# Side-chain swaps in a minibinder against a bacterial 2Fe-2S ferredoxin-type protein

The binder covered a short acidic helix and the neighboring loops on a bacterial 2Fe-2S ferredoxin-type domain-containing protein. The helix presented aspartates beside a nonpolar patch of alanine and methionine, while the loops offered exposed backbone.

Target sequence: MISIFFIGPDEGERRVDAPVGLSVMEAAKAAGVRGVVAECGGSLSCATCHVYVDPACLHAMPPMSADEDAMLDAVASERRETSRLSCQLLVSENLDQVRFQLPETQT

Starting binder, 78 residues: SIREIVRARLMFIRDFLKRNGVVVDERLERYIEVIIEHAEEMERPLRVLVRMIREGRISAENARLTILQAMRKIERDQ

Modelled complex:
């Protein structure tokens, strides 16, 4: 189990203890982190799982697939260089202490 | 043309939604037409979405959510 952090637009930092083997999205949902809209099934369809990775933590990120890259062009929030789809990030030991910023909720 | 490609993809997605019991109302039909007007920026994500549908990797509800997110992106960019 590792610790990861979510920083909301209207809230401070939220620490989440995440079991190895879940996606970052699944860990956030299980912990009740606001601003992460869950979808399931191992799908890249969750343009709603968009997060910004703290620039200091970019080195810990796995390579982005071409499919994730393409789907990031359809997210409602602004795409940045730090953008990832949290459903595509598997919790592993190398993600310990990684920080994610949540985009503003799109309604 | 890229516009024709994107239209064909959106028609495929719409038919998928209908076959799986997802309501395609006038609003969603209108969103499809707007997305076609932004074909160059939407070609890549819609290509992936169509592939995911053909591979059985996405539910109809999540495909609909992807269309809604694309529309919200277009609205934000305007």
């Amino acid at each position: 189990m590792i610790s990861i952090f979510f920083i909301g637009p209207d809230e401070g930092e939220r620490r989440v203890d995440a079991p190895v083997g879940l996606s970052v999205m699944e860990a956030a949902k299980a912990a009740g982190v606001r601003g992460v809209v869950a979808e399931c099934g191992g799908s890249l369809s969750c343009a709603t799982c968009h997060v910004y990775v703290d620039p200091a933590c970019l080195h810990a990120m796995p390579p982005m697939s071409a499919d994730e890259d393409a789907m990031l062009d359809a997210v409602a929030s602004e795409r940045r260089e730090t953008s990832r789809l949290s459903c595509q990030l598997l919790v592993s030991e190398n993600l310990d202490q990684v920080r994610f910023q949540l985009p503003e909720t799109q309604t | 043309s890229i516009r024709e490609i994107v239209r064909a993809r959106l028609m495929f997605i719409r038919d998928f939604l209908k076959r799986n019991g997802v309501v395609v109302d006038e609003r969603l039909e209108r969103y499809i037409e707007v997305i076609i007007e932004h074909a160059e920026e939407m070609e890549r994500p819609l290509r992936v979405l169509v592939r995911m549908i053909r591979e059985g990797r996405i539910s109809a509800e999540n495909a609909r959510l992807t269309i809604l997110q694309a529309m919200r992106k277009i609205e934000r960019d305007q």

The starting design met this surface with its second and third helices. All structures and changes in binding described here were computed predictions, and none was measured. A script chose the swaps, always in the binder, and each variant was compared with the current lead.

## 1. K73I+R76Y

In helix 3, K73 lay against target D73 and A74, and R76 hydrogen-bonded to the target's A76 backbone. The calculation strongly disfavored the pair of swaps. No reliable pose emerged. Removing two positive charges beside an acidic surface may have been responsible, though the swaps could not be separated.

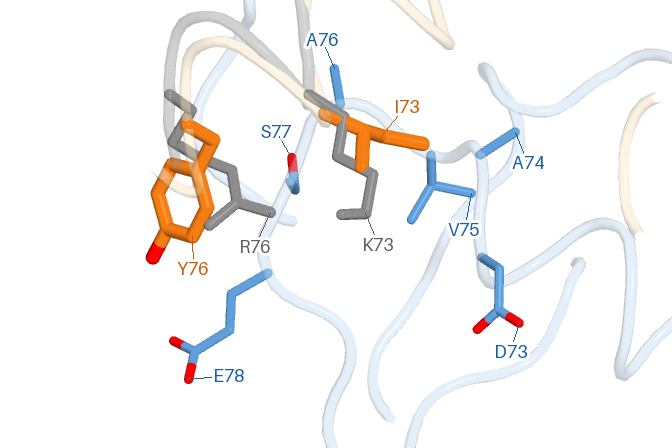
K73I+R76Y laid onto the earlier pose near target D73 and A76, with old side chains gray, new ones orange and target residues blue. These views use one predicted model apiece and draw its polar contacts as dashes; only those that persist from model to model count as bonds in the text.

## 2. R44Y+M52H

Helix 2 residue R44 formed salt bridges with target D69 and D73, while M52 rested on target S43 and L44. By the model, this variant was far less likely to bind. It could not be placed with confidence, plausibly because tyrosine cannot replace arginine's charge pairing.

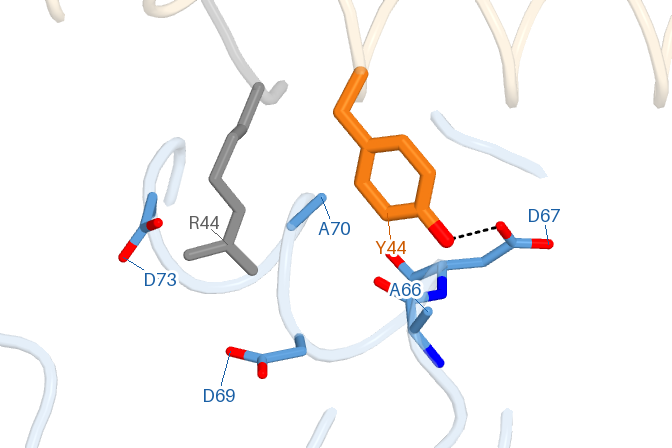
R44Y beside target D69, A70 and D73.

## 3. Q69A

Q69, in helix 3, touched target A47 and hydrogen-bonded to the target's A76 backbone. Alanine was strongly favored by the calculation, and this variant became the current lead.

Binder A69 sat against target A76, and binder R72 gained a hydrogen bond to the target's T107 backbone. Binder R76 lost its bond to target A76, and binder M52 left target S43. The smaller side chain probably let the helix settle more comfortably, outweighing the hydrogen bonds given up.

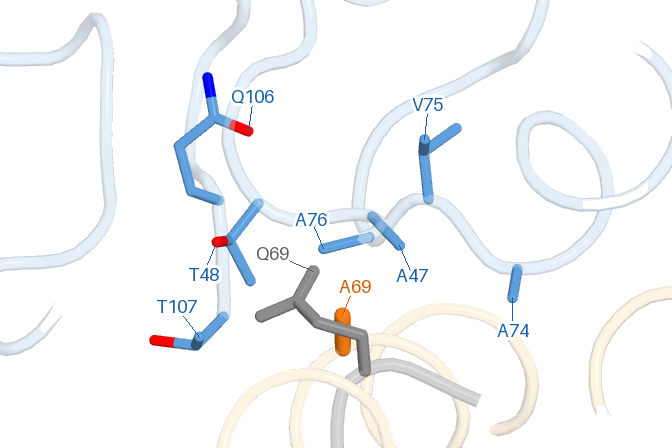
Q69A among target A47, A76 and T107.

## 4. T66M+R72L

On helix 3, T66 grazed target C46, A47 and M71, while R72 contacted target A76 and T107 and made its backbone hydrogen bond. Predicted binding became far less likely. The model found no dependable arrangement, so crowding by the longer methionine was only one possible explanation.

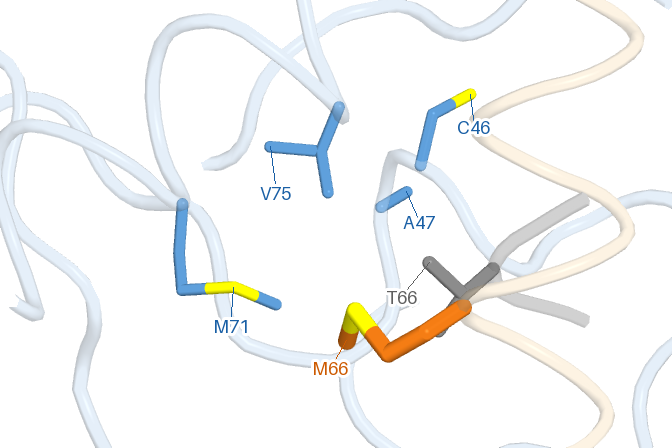
T66M near target C46, A47 and M71.

## 5. E41D+L65K

E41 in helix 2 only brushed target D73, and L65 in helix 3 leaned on target C40. The combination was heavily disfavored by the calculation. Binder D41 kept its marginal contact, while K65 merely skimmed target V37, E39, T48 and T107. Trading a nonpolar contact for a charge with no firm partner seemed the likelier cost.

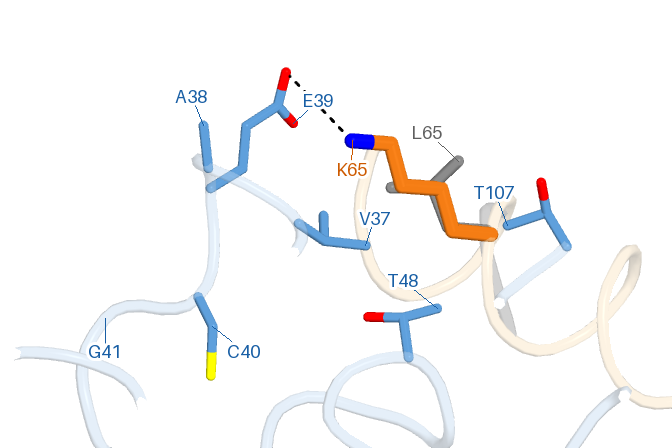
L65K near target E39, C40 and T48.

## 6. M42F+M52Y

Both methionines belonged to helix 2, where M42 scarcely reached target D73 and M52 now lay on target S45. The model rated this variant more likely to bind, and both swaps joined Q69A in the current lead.

Binder F42 rested against target A74, and Y52 met target D67 with a hydrogen bond. Binder R44 also came near the like-charged target R79. The aromatic rings may have extended coverage of the target helix, but neither could be credited alone.

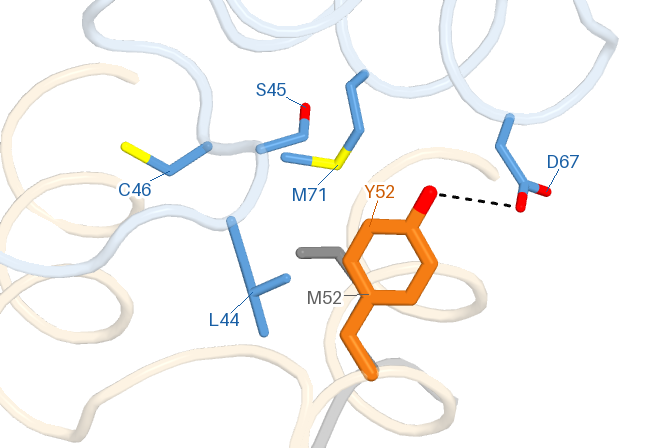
M52Y with target S45, D67 and M71.

## 7. Y52K+K73R

Binder Y52 hydrogen-bonded to target D67, and binder K73 lay along target D73. The calculation disfavored replacing them by a wide margin. The pose shifted: K52 bonded to the target's D73 backbone, and R73 ended up loosely beside target S43, C87 and Q88. The added positive charge may have encouraged a different, poorer alignment on the acidic helix.

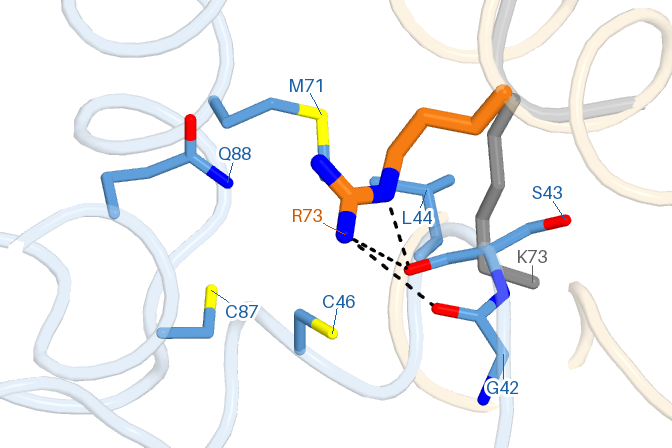
K73R near target S43, C87 and Q88, with the old binder laid onto the new pose.

## 8. R57W

R57, in the loop between binder helices 2 and 3, rested on target L44. With tryptophan there, modelled binding was less likely. W57 only grazed target S43 and L44, and binder R44 lost its packing against target D69, although binder Y52 reached target L44. The rigid ring apparently fitted this edge less well than a flexible chain.

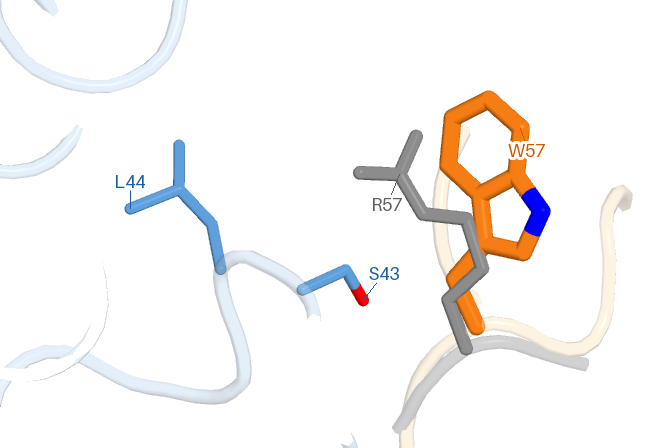
R57W beside target S43 and L44.

## 9. P45A

P45 in helix 2 nestled among target A70, M71, D73 and A74. The calculation was essentially indifferent, and the lead stayed. A45 retained only target M71, and binder K73 came away from target D73. Another small nonpolar residue seemed sufficient despite the lost contacts.

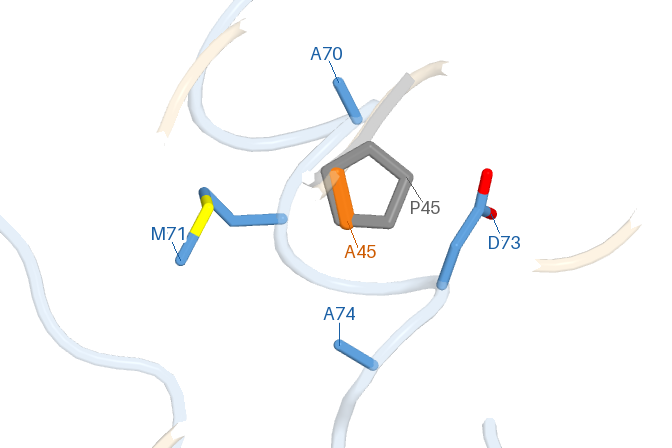
P45A facing target A70, M71, D73 and A74.

## 10. I58F+K73V

Loop residue I58 lightly touched target L44 and C46, while K73 lay against target D73. This variant was much less likely to bind, by the model. F58 made firmer contact with target L44, but V73 hardly reached the target. The backbone hydrogen bond between binder A70 and target A74 also vanished, suggesting a less well seated helix 3.

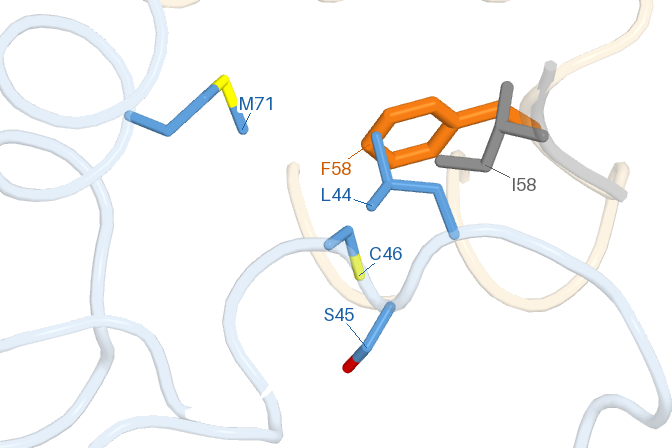
I58F near target L44, C46 and M71.

## 11. I58N+K73Y

The same binder positions changed again, I58 at the fringe of target L44 and C46, and K73 beside target D73. The calculation came out strongly against the variant. N58 hydrogen-bonded to target S45 at both side chain and backbone, and Y73 lay on target A76. These gains did not explain the result, though losing lysine's charge might have contributed.

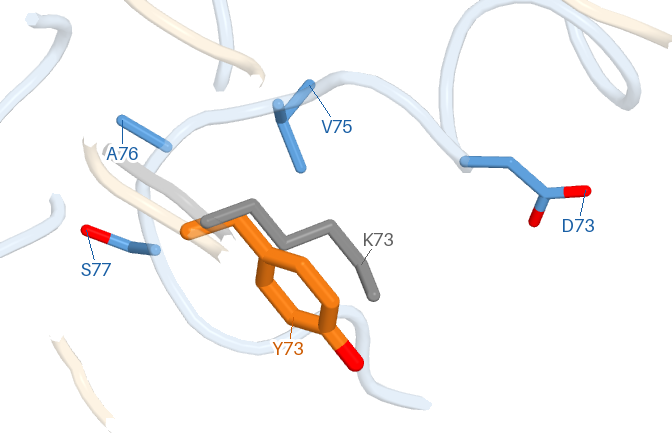
K73Y near target D73, V75 and A76.

## 12. G56R+N62D

G56 in the binder loop had no consistent target contact, and N62 in helix 3 brushed target L44. Binding was far less likely in the model. R56 found no steady partner, while D62 hydrogen-bonded to target S43. Binder A70 and R72 lost their bonds to the target backbone, and binder L68 left target T107. Either the new bond or the loss of a flexible glycine may have displaced helix 3.

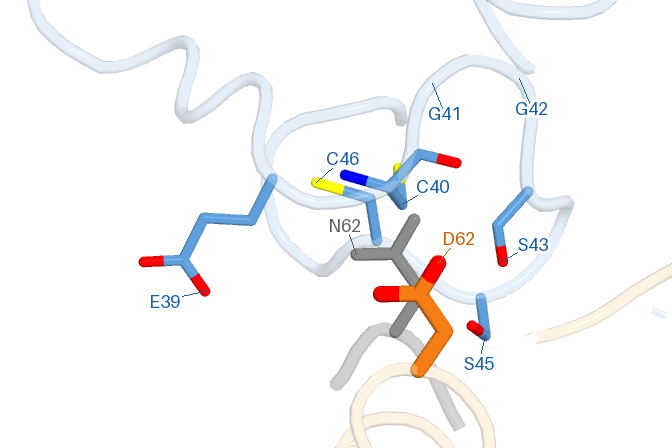
N62D beside target E39, S43 and S45.

## 13. Y52L+R72K

Binder Y52 and R72 made hydrogen bonds to target D67 and the target's T107 backbone, respectively. The swaps were neither favored nor disfavored by the calculation and were not kept. L52 lay on target L44, and K72 touched target A76, T105 and T107. Both hydrogen bonds appeared dispensable, perhaps offset by the new packing.

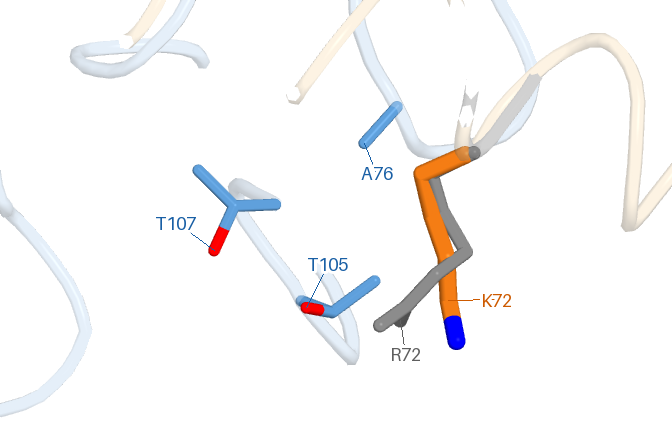
R72K with target A76, T105 and T107.

## 14. A69N+K73R

In helix 3, A69 sat against target A76 and K73 against target D73. The model judged this variant less likely to bind. N69 contacted target A47, as glutamine had, and R73 bonded to the target's D73 backbone. Binder A70 lost its backbone bond to target A74, and binder L68 lost target T107. This fitted a need for a small residue at binder position 69, although K73R could have shared the blame.

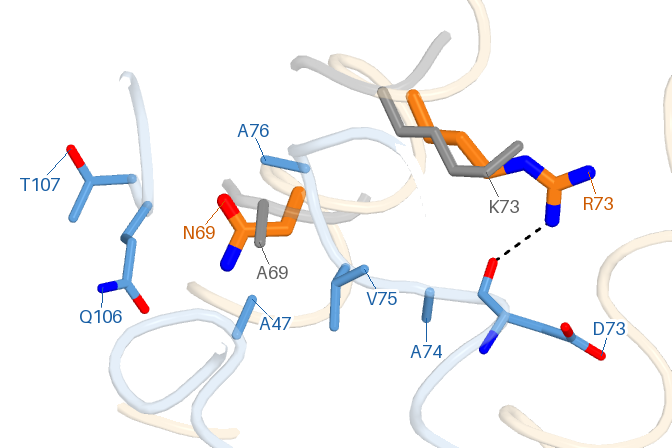
A69N+K73R near target A47, D73, A74 and A76.

## 15. Y52T+R72G

In the lead, Y52 engaged target D67, and R72 spanned target A76 and T107. The predicted likelihood of binding was about unchanged, so the lead stood. T52 touched target S45, G72 made almost no contact, and binder N62 picked up target E39. Neither long side chain seemed essential, which pointed toward T66M as the trouble in variant 4.

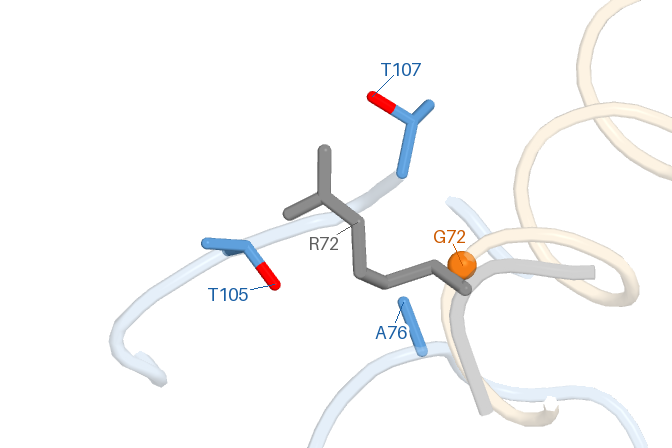
R72G opposite target A76, T105 and T107.

## 16. R44M

R44 in helix 2 formed salt bridges with target D69 and D73 and bonded to the target's D69 backbone, but also sat near target R79. The calculation strongly disfavored methionine. M44 only brushed target A70, and binder P45 lost target A70 and D73. This single swap suggested that arginine's charged tip anchored the helix, outweighing any repulsion from target R79.

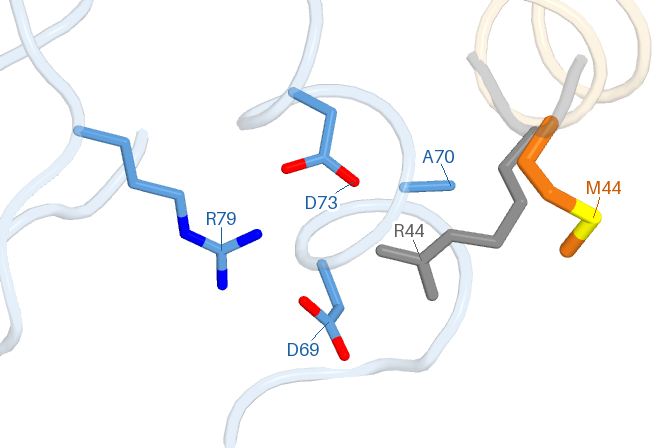
R44M among target D69, A70, D73 and R79.

## The resulting design and what the target wants

The best design overall was variant 6, carrying M42F+M52Y+Q69A. By the model, it was far more likely to bind than the start, and its interface was predicted with confidence.

Final binder: SIREIVRARLMFIRDFLKRNGVVVDERLERYIEVIIEHAEEFERPLRVLVRYIREGRISAENARLTILAAMRKIERDQ

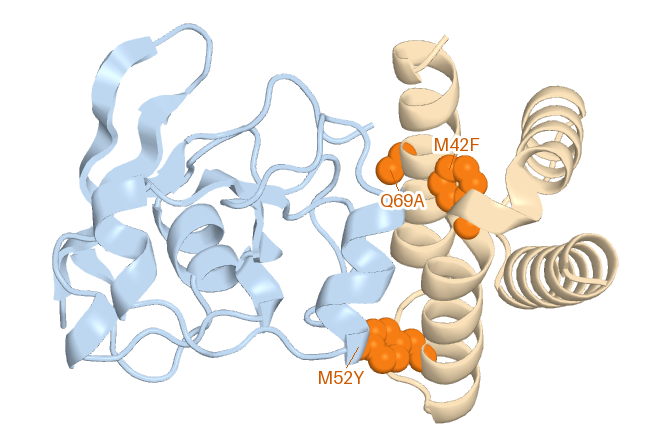
The whole final complex, with the target pale blue, the binder pale orange and side chains that differ from the start as orange spheres.

The predictions favored a binder that met the target's aspartates with positive charge and approached its backbone with small side chains. The clearest evidence supported binder R44, paired with target D69 and D73, and binder A69, against target A76. Proline or alanine served at binder position 45. Binder V48 on target M71 and binder R51 on target D67 also formed part of the interface but were never varied.

Binder F42 and Y52 were favored together. Still, paired swaps showed tolerance for leucine or threonine at binder position 52 and lysine or glycine at 72. The predictions also favored keeping binder L65, T66 and K73, although each was only replaced alongside another swap.

The changes to avoid, by the model, were removing the charge at binder position 44, enlarging 69 to an amide side chain, and putting tryptophan at 57. Extra contacts with the target loop around S43 to S45 did not rescue variants that lost the backbone hydrogen bond between binder A70 and target A74.